Target, a CATRA-Associated Small Protein domain-containing protein from an unclassified Micromonospora: MNETGAPDPDDILQYAIDALADIREATLPPEKWEQFRSCLVLMNEALDRRDLVAVNRCRQRIEALENLLGAKADLTRDVRQSVPLRGQADRLTDRLRREKGDGSEPDGRGR

Starting design, a 92-residue minibinder: ESLAERVVRAAKNGTMSPADLLRIMRQFVRELKKAKGKSKRELQHEAYQVFRAGRARVRRARRDKDPSEEARRLLEIVRELQREIDRIYDDQ

The predicted pose of the binder on its target:
Amino acid sequence: MNETGAPDPDDILQYAIDALADIREATLPPEKWEQFRSCLVLMNEALDRRDLVAVNRCRQRIEALENLLGAKADLTRDVRQSVPLRGQADRLTDRLRREKGDGSEPDGRGR
Amino acid sequence: ESLAERVVRAAKNGTMSPADLLRIMRQFVRELKKAKGKSKRELQHEAYQVFRAGRARVRRARRDKDPSEEARRLLEIVRELQREIDRIYDDQ
């Protein structure tokens, strides 16, 4: 609904790439990693529809998962991103780069 | 090299003291508040990159389990930067 808050389309893809890279270094409780997984699914679906507003919304949600700027007390349950989840995030990152036209694809020669 | 690029590089580089990083981030926020004539997109882009770098530095401070006064002040500056980004965006 906030039409005036949308970045330029080229920036939306880059900001999504950046958010995925930034949260890779985070530790979060398991339930937040599940929310992250849901955001990855939703972002893939938004890309399937070419819905960059939805991509940007997913990016903002991912950024909000790591509540570094708020007052958060309980960090004892925080864990690193799992290997399978990292793989899902890496595949989405590669997809976002292809959509942007930004980088080379990974070396896919079958090695 | 722009002030935004200097801040981003400094935040990624572990050799700059926290006090010096705070000083240049405060300078960036002051310049951002004064900015005129630049496109809104340019200002938002620069501020967003500095914001990301500041958040990454806050994360590192938490990971290192060394919650110093400098880490707390860094968080405050990053919060202020977020507010300025929102203000620039809303200034239309």
């Amino acid at each position: 609904m906030n039409e005036t808050g949308a970045p330029d389309p080229d920036d939306i893809l880059q900001y999504a790439i950046d958010a995925l890279a930034d949260i890779r270094e985070a530790t979060l409780p398991p339930e937040k990693w599940e929310q992250f997984r849901s955001c990855l699914v939703l972002m893939n679906e938004a890309l399937d529809r070419r819905d960059l507003v939805a991509v940007n919304r997913c990016r903002q949600r991912i950024e909000a998962l790591e509540n570094l700027l708020g007052a958060k007390a309980d960090l004892t349950r925080d864990v690193r991103q799992s290997v399978p989840l990292r793989g899902q995030a890496d595949r989405l990152t590669d997809r976002l780069r292809r959509e942007k036209g930004d980088g080379s694809e990974p070396d896919g020669r079958g090695r | 090299e722009s002030l935004a690029e200097r801040v981003v590089r400094a935040a990624k580089n572990g050799t700059m003291s926290p006090a010096d990083l705070l000083r240049i981030m405060r300078q960036f926020v002051r310049e951002l508040k004064k900015a005129k004539g630049k496109s809104k997109r340019e200002l938002q882009h620069e501020a967003y990159q500095v914001f990301r770098a500041g958040r990454a530095r806050v994360r590192r401070a938490r990971r290192d389990k060394d919650p110093s006064e400098e880490a707390r002040r860094l968080l405050e500056i990053v919060r202020e930067l977020q507010r300025e980004i929102d203000r620039i965006y809303d200034d239309q």

The site on the target comprised an acidic helical face (Asp18, Asp22, Glu25, Glu63) beside Tyr15, the N-terminal tail, and a loop carrying Glu66, Leu68 and Leu69. The binder met it with helices 3 and 4. All structures and binding outcomes here were computed, not measured. Mutated residues are the binder's, and their contact partners are the target's.

The first variant combined Pro67→Phe, at a loop position without steady target contact, and Leu75→Ala, where the helix 4 leucine touched Leu69. Predicted binding was much stronger than at the start, and this became the working design. The pose shifted, with Phe67 against target Lys72 and Leu75, and Ala75 against Leu68 and Leu69. The ring probably added nonpolar contact while alanine made room for the target loop.

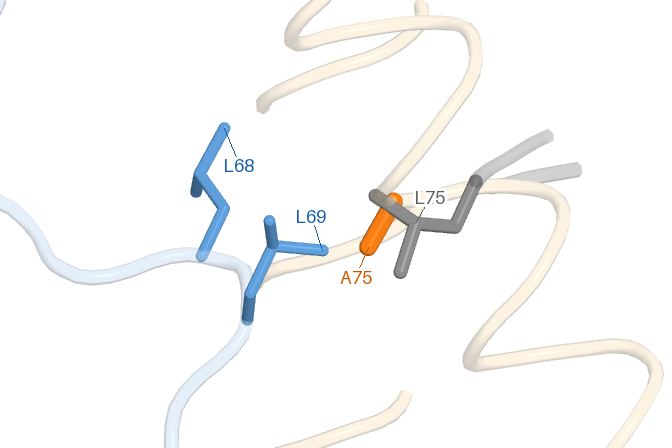
Leu75→Ala beside target Leu68 and Leu69, with the old side chain gray, the new one orange and target residues blue. In every panel, a dashed line is a polar contact in that particular model; the discussion ignores those that don't recur across predictions.

Arg52→Tyr and Arg59→Phe replaced helix 3 arginines, the former salt-bridged to Asp18 and Asp22, the latter to Glu66. According to the prediction, the binder became far worse at holding the target. No reliable pose emerged, plausibly because neutral rings could not pair with those carboxylates.

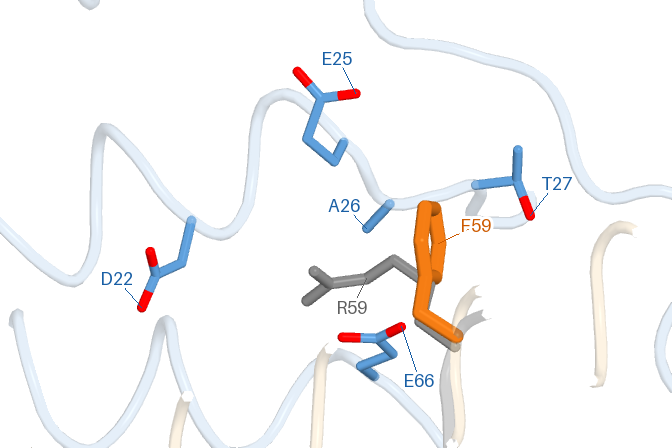
Arg59→Phe, overlaid on the earlier pose, near target Glu25, Ala26 and Glu66.

Arg41→Tyr, Arg52→Glu and Glu76→Pro altered residues touching Met1, the Asp18/Asp22 pair and Leu69, respectively. Expected engagement was severely impaired, and the binder could not be placed with confidence. Glutamate may have repelled the aspartates, and proline may have disrupted helix 4.

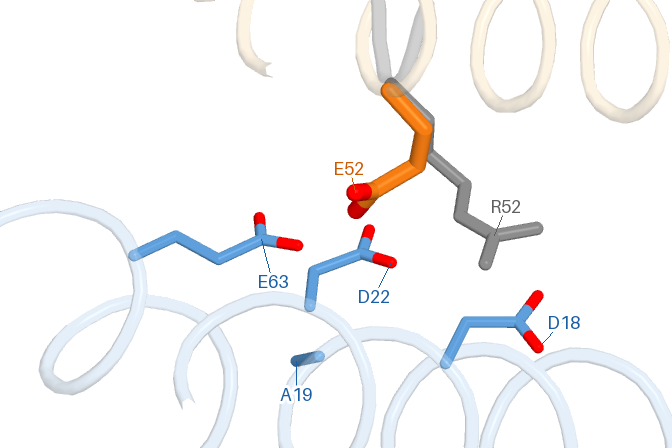
Arg52→Glu, overlaid on the earlier pose, near target Asp18 and Asp22.

Ser39→Glu, Asp86→Asn and Tyr89→Gln came next. Ser39 had no steady partner, while on helix 4 Asp86 touched Gln60 and Tyr89 lay against Pro7 and Tyr15. Modelled binding was stronger, and all three entered the working design. Asn86 hydrogen-bonded to Gln60, and Gln89 to target Asn56 and Arg59; Glu39 stayed out of contact. Amides, which both donate and accept hydrogen bonds, seemed to suit this polar patch.

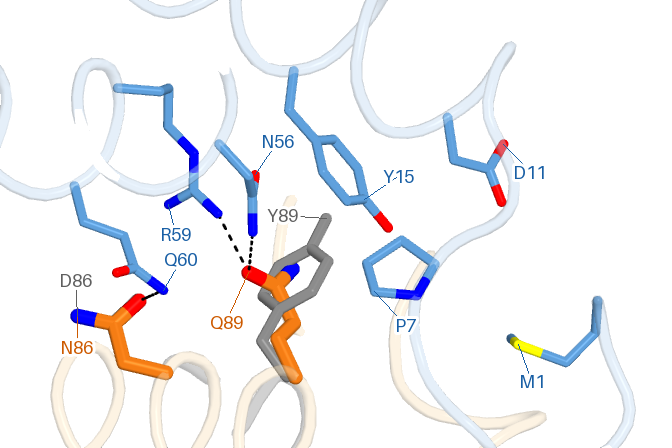
Tyr89→Gln and Asp86→Asn with target Pro7, Asn56, Arg59 and Gln60.

Arg55→Lys changed a helix 3 residue resting on Leu68, and Asn86→His changed the partner of Gln60. The pair was predicted to hold the target far less well. Lys55 gained a salt bridge to Glu66, but His86 touched Gln60 without a hydrogen bond, a loss that may have contributed.

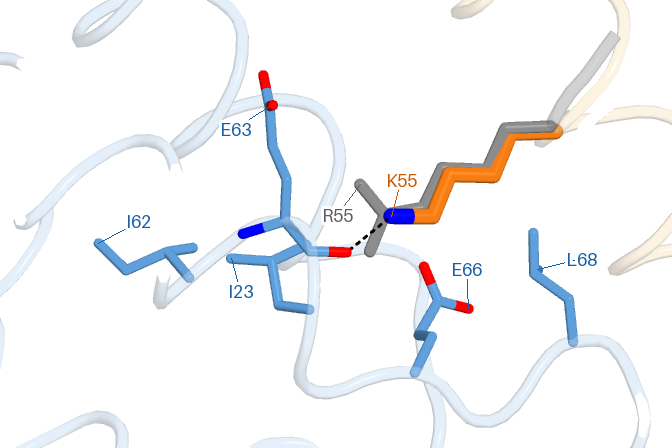
Arg55→Lys near target Glu63, Glu66 and Leu68.

Arg55→Ala was combined with Arg59→His, where arginine had lain across Glu25 and Ala26 and paired with Glu66. Computed engagement fell sharply. Ala55 only grazed Leu68, and His59 touched Glu66 and Leu68 without a salt bridge. Histidine probably lacked the necessary reach and charge.

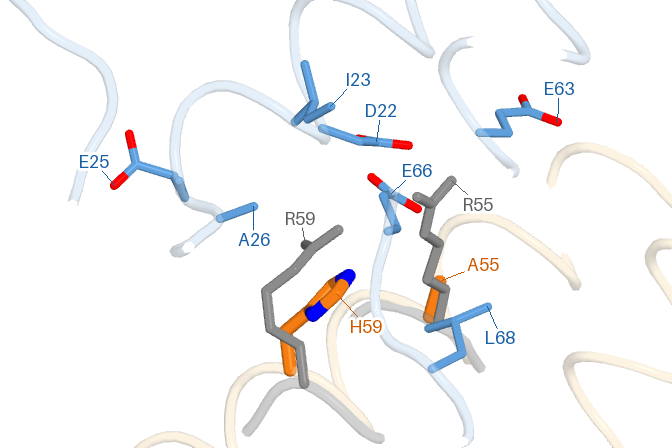
Arg59→His and Arg55→Ala near target Glu25, Glu66 and Leu68.

Tyr48→Phe, Phe51→Thr and Glu76→Ser followed. On helix 3, Tyr48 hydrogen-bonded to Glu63 and the Tyr15 backbone, and Phe51 leaned on Glu63; Glu76 touched Leu69. Predicted binding was weaker than in the working design. Phe48 still met Tyr15 but, lacking a hydroxyl, lost both hydrogen bonds. Thr51 and Ser76 made little or no contact, so any of the three could have been responsible.

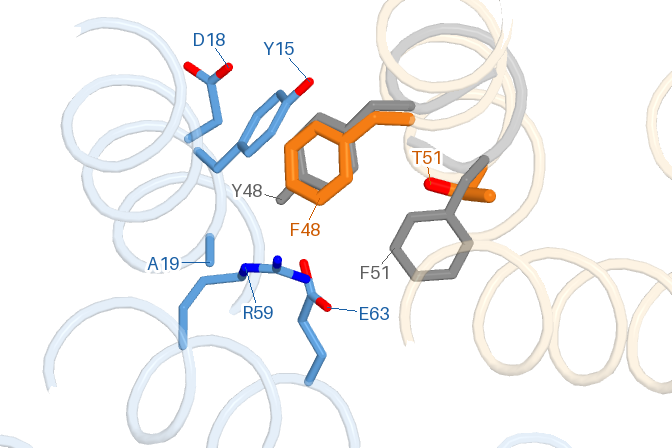
Tyr48→Phe and Phe51→Thr near target Tyr15 and Glu63.

Arg52→Tyr, at the aspartate pair, was joined by Arg62→Asn, where the helix 3 arginine hydrogen-bonded to the backbone of Leu68 and Gly70. The prediction made this binder much worse at holding the target. Tyr52 hydrogen-bonded to Glu63 but could form no salt bridges, and Asn62 merely touched Leu69. Both sites appeared to prefer a long, positive side chain.

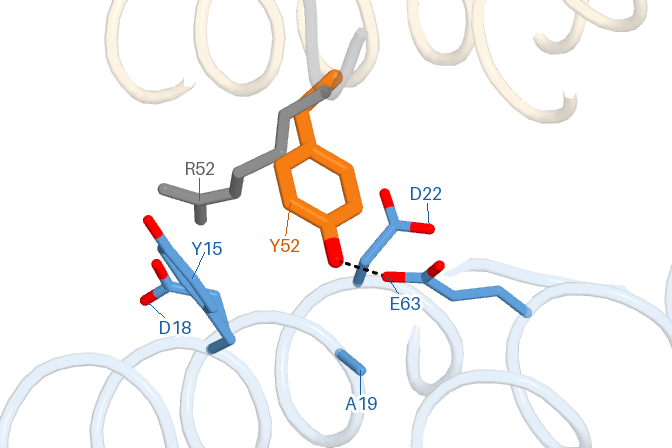
Arg52→Tyr with target Asp18, Asp22 and Glu63.

Arg52→Lys and Arg59→Phe revisited the arginines paired with Asp18, Asp22 and Glu66. Modelled engagement was greatly impaired. Lys52 bridged only Asp18, and Phe59 turned to Leu68. Lysine's compact amine may have been unable to span both aspartates, although the lost Glu66 pairing could also explain the drop.

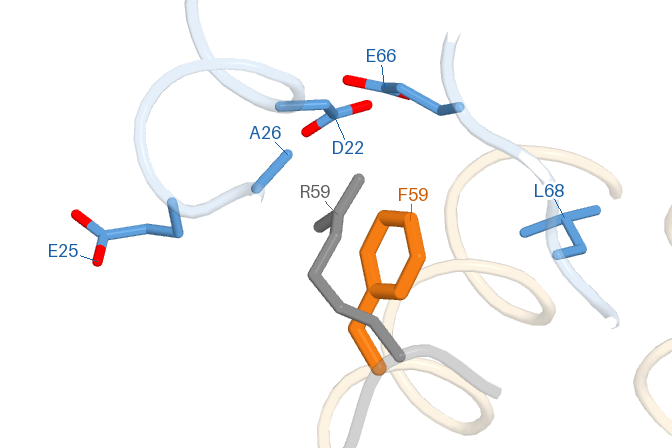
Arg59→Phe near target Glu25, Glu66 and Leu68.

Gln44→Lys replaced a helix 3 residue hydrogen-bonded to the Gly5 backbone, and Glu76→Met replaced a neighbor of Leu69. Binding was predicted to be much weaker. Lys44 just brushed Tyr15, Met76 kept Leu69, and binder Gln89 lost Pro7 and Asn56. These changes did not clearly account for so large a drop.

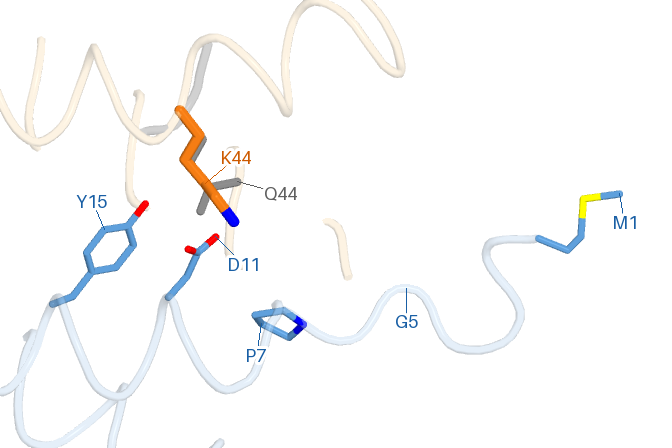
Gln44→Lys near target Gly5 and Tyr15.

Phe67→Gln, Arg72→Leu and Ala75→Lys were tried together. Phe67 lay on target Lys72 and Leu75, Arg72 skimmed Leu69, and Ala75 met both loop leucines. The modelled hold on the target worsened. Gln67 and Leu72 had no steady partners, Lys75 touched only Leu69, and binder Arg62 lost its hydrogen bonds to Leu68 and Gly70. The close nonpolar fit around the loop had probably been disturbed.

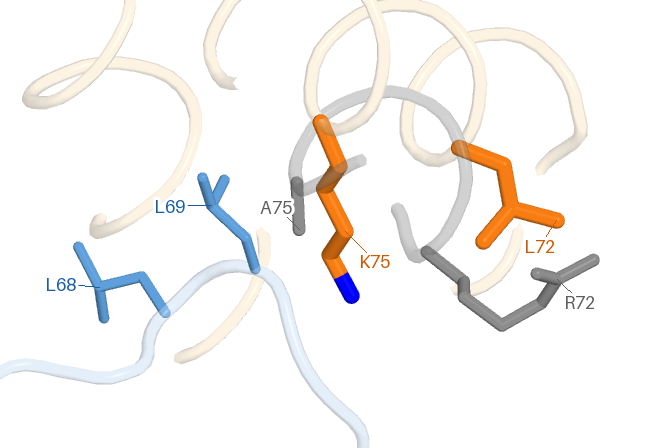
Ala75→Lys and Arg72→Leu near target Leu68 and Leu69.

Arg55→Val and Arg62→Lys changed two residues touching Leu68, the latter also bonded to the loop backbone. Expected engagement was about the same, and the working design stayed unchanged. Val55 kept Leu68, while Lys62 hydrogen-bonded to the backbone of Asn67, Leu68 and Gly70. Each apparently covered its arginine's role.

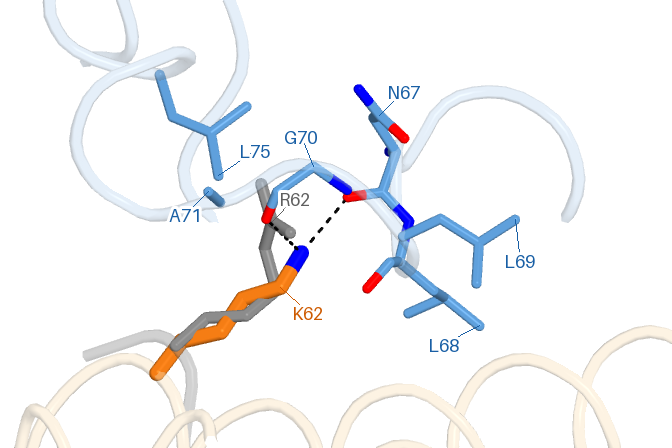
Arg62→Lys with target Asn67, Leu68 and Gly70.

Gln44→Asn shortened the side chain bonded to Gly5, and Arg55→Asn the one on Leu68. Predicted binding was weaker. Asn44 had no steady contact, and Asn55 left Leu68 to hydrogen-bond with Glu66. Binder Arg62 also lost its bonds to Leu68 and Gly70, suggesting a looser grip on the loop.

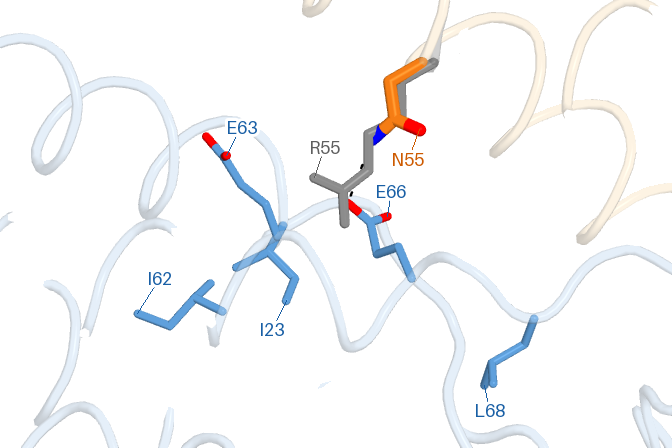
Arg55→Asn near target Glu66 and Leu68.

Gln44→Tyr, Tyr48→Trp and Gln89→Trp enlarged residues hydrogen-bonded to Gly5, to Tyr15 and Glu63, and to target Asn56 and Arg59, respectively. According to the prediction, the binder held the target less well. Tyr44 hydrogen-bonded to target Arg59, Trp48 spread from Tyr15 to Glu63, and Trp89 lay along the tail. Broader packing apparently did not repay the lost hydrogen bonds.

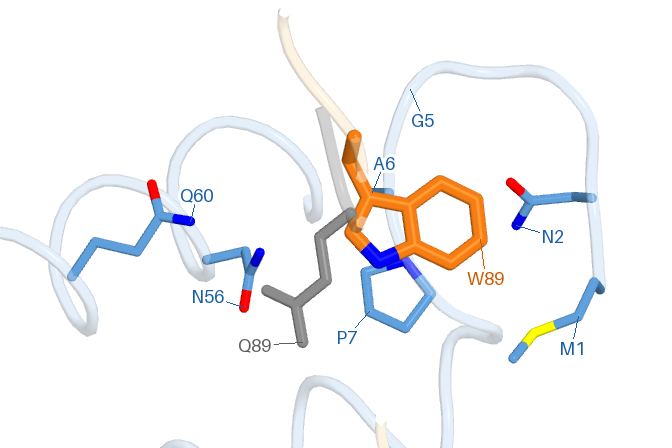
Gln89→Trp with target Met1, Gly5, Ala6 and Pro7.

Arg55→His, Arg59→Tyr and Ala75→Ser altered contacts with Leu68, with Glu25, Ala26 and Glu66, and with both loop leucines, respectively. Predicted engagement was badly impaired, and no dependable pose was found. Losing the charge at binder position 59 was again a plausible cause.

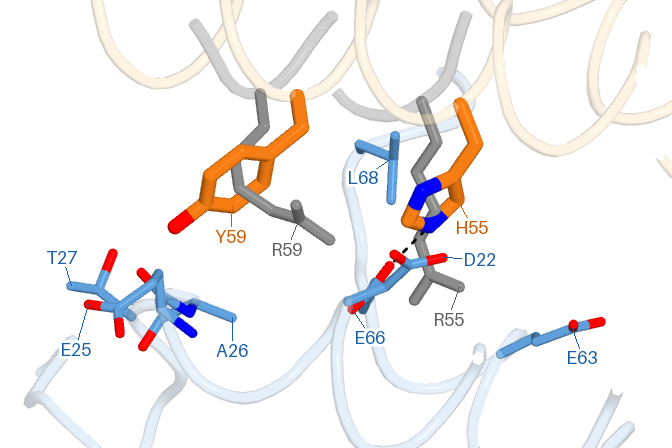
Arg59→Tyr and Arg55→His near target Glu25, Glu66 and Leu68.

Arg52→Asp reversed the charge facing Asp18 and Asp22, and Phe67→Tyr added a hydroxyl to the ring on target Lys72 and Leu75. Computed binding was far weaker. The binder adopted a different pose, with Asp52 bonded to the Leu68 and Leu69 backbone and Tyr67 out of contact. Repulsion from the aspartates may have displaced it.

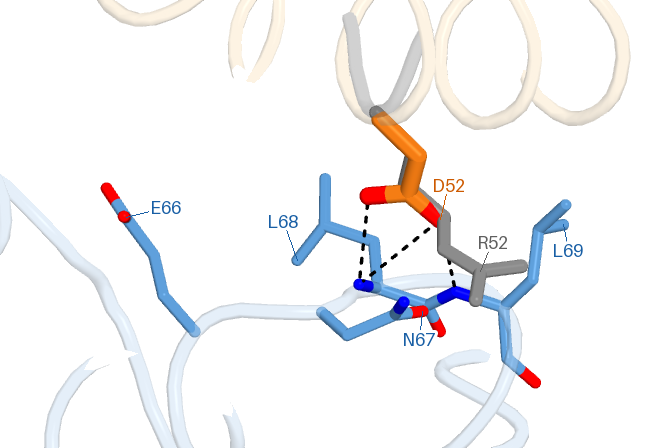
Arg52→Asp near target Asn67, Leu68 and Leu69, with the old binder overlaid on the new pose.

Gln44→Asn, at the Gly5 contact, was paired with Asp90→Asn, where the helix 4 aspartate scarcely reached Gln60. The binder was predicted to hold the target better, and both mutations were kept. Asn44 only skimmed Tyr15, so the Gly5 bond was evidently dispensable, while Asn90 hydrogen-bonded to Arg57 and Gln60. Those new bonds were the likelier source of the gain, though neither mutation was tested alone.

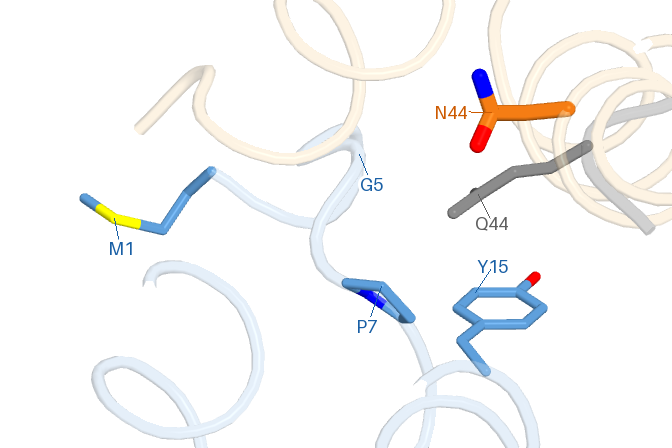
Gln44→Asn near target Gly5 and Tyr15.

This was the best design overall, with a confidently modelled interface and predicted binding far stronger than at the start. It carried Ser39→Glu, Gln44→Asn, Pro67→Phe, Leu75→Ala, Asp86→Asn, Tyr89→Gln and Asp90→Asn.

Final design: ESLAERVVRAAKNGTMSPADLLRIMRQFVRELKKAKGKEKRELNHEAYQVFRAGRARVRRARRDKDFSEEARRLAEIVRELQREINRIQNDQ

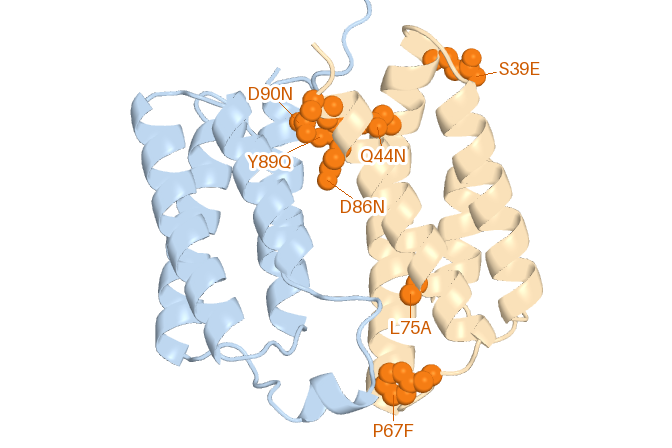
The whole final complex, with the target pale blue, the binder pale orange and side chains that differ from the start as orange spheres.

Although mutations always came in groups, the predictions favored a consistent pattern. The target's acidic face called for binder Arg52 against Asp18 and Asp22, Arg59 against Glu66, and Tyr48 with its hydroxyl between Tyr15 and Glu63. The target's leucine loop and the helix beyond it suited a long, positive hydrogen-bond donor at binder position 62, phenylalanine at 67 and a small nonpolar residue at 75; valine was tolerated at 55 alongside Lys62. The target patch from Asn56 to Gln60 favored neutral amides at binder positions 86, 89 and 90. The predictions argued against replacing binder Arg52 or Arg59, whether with rings at either or acids at 52, and against trading hydrogen bonds for aromatic bulk.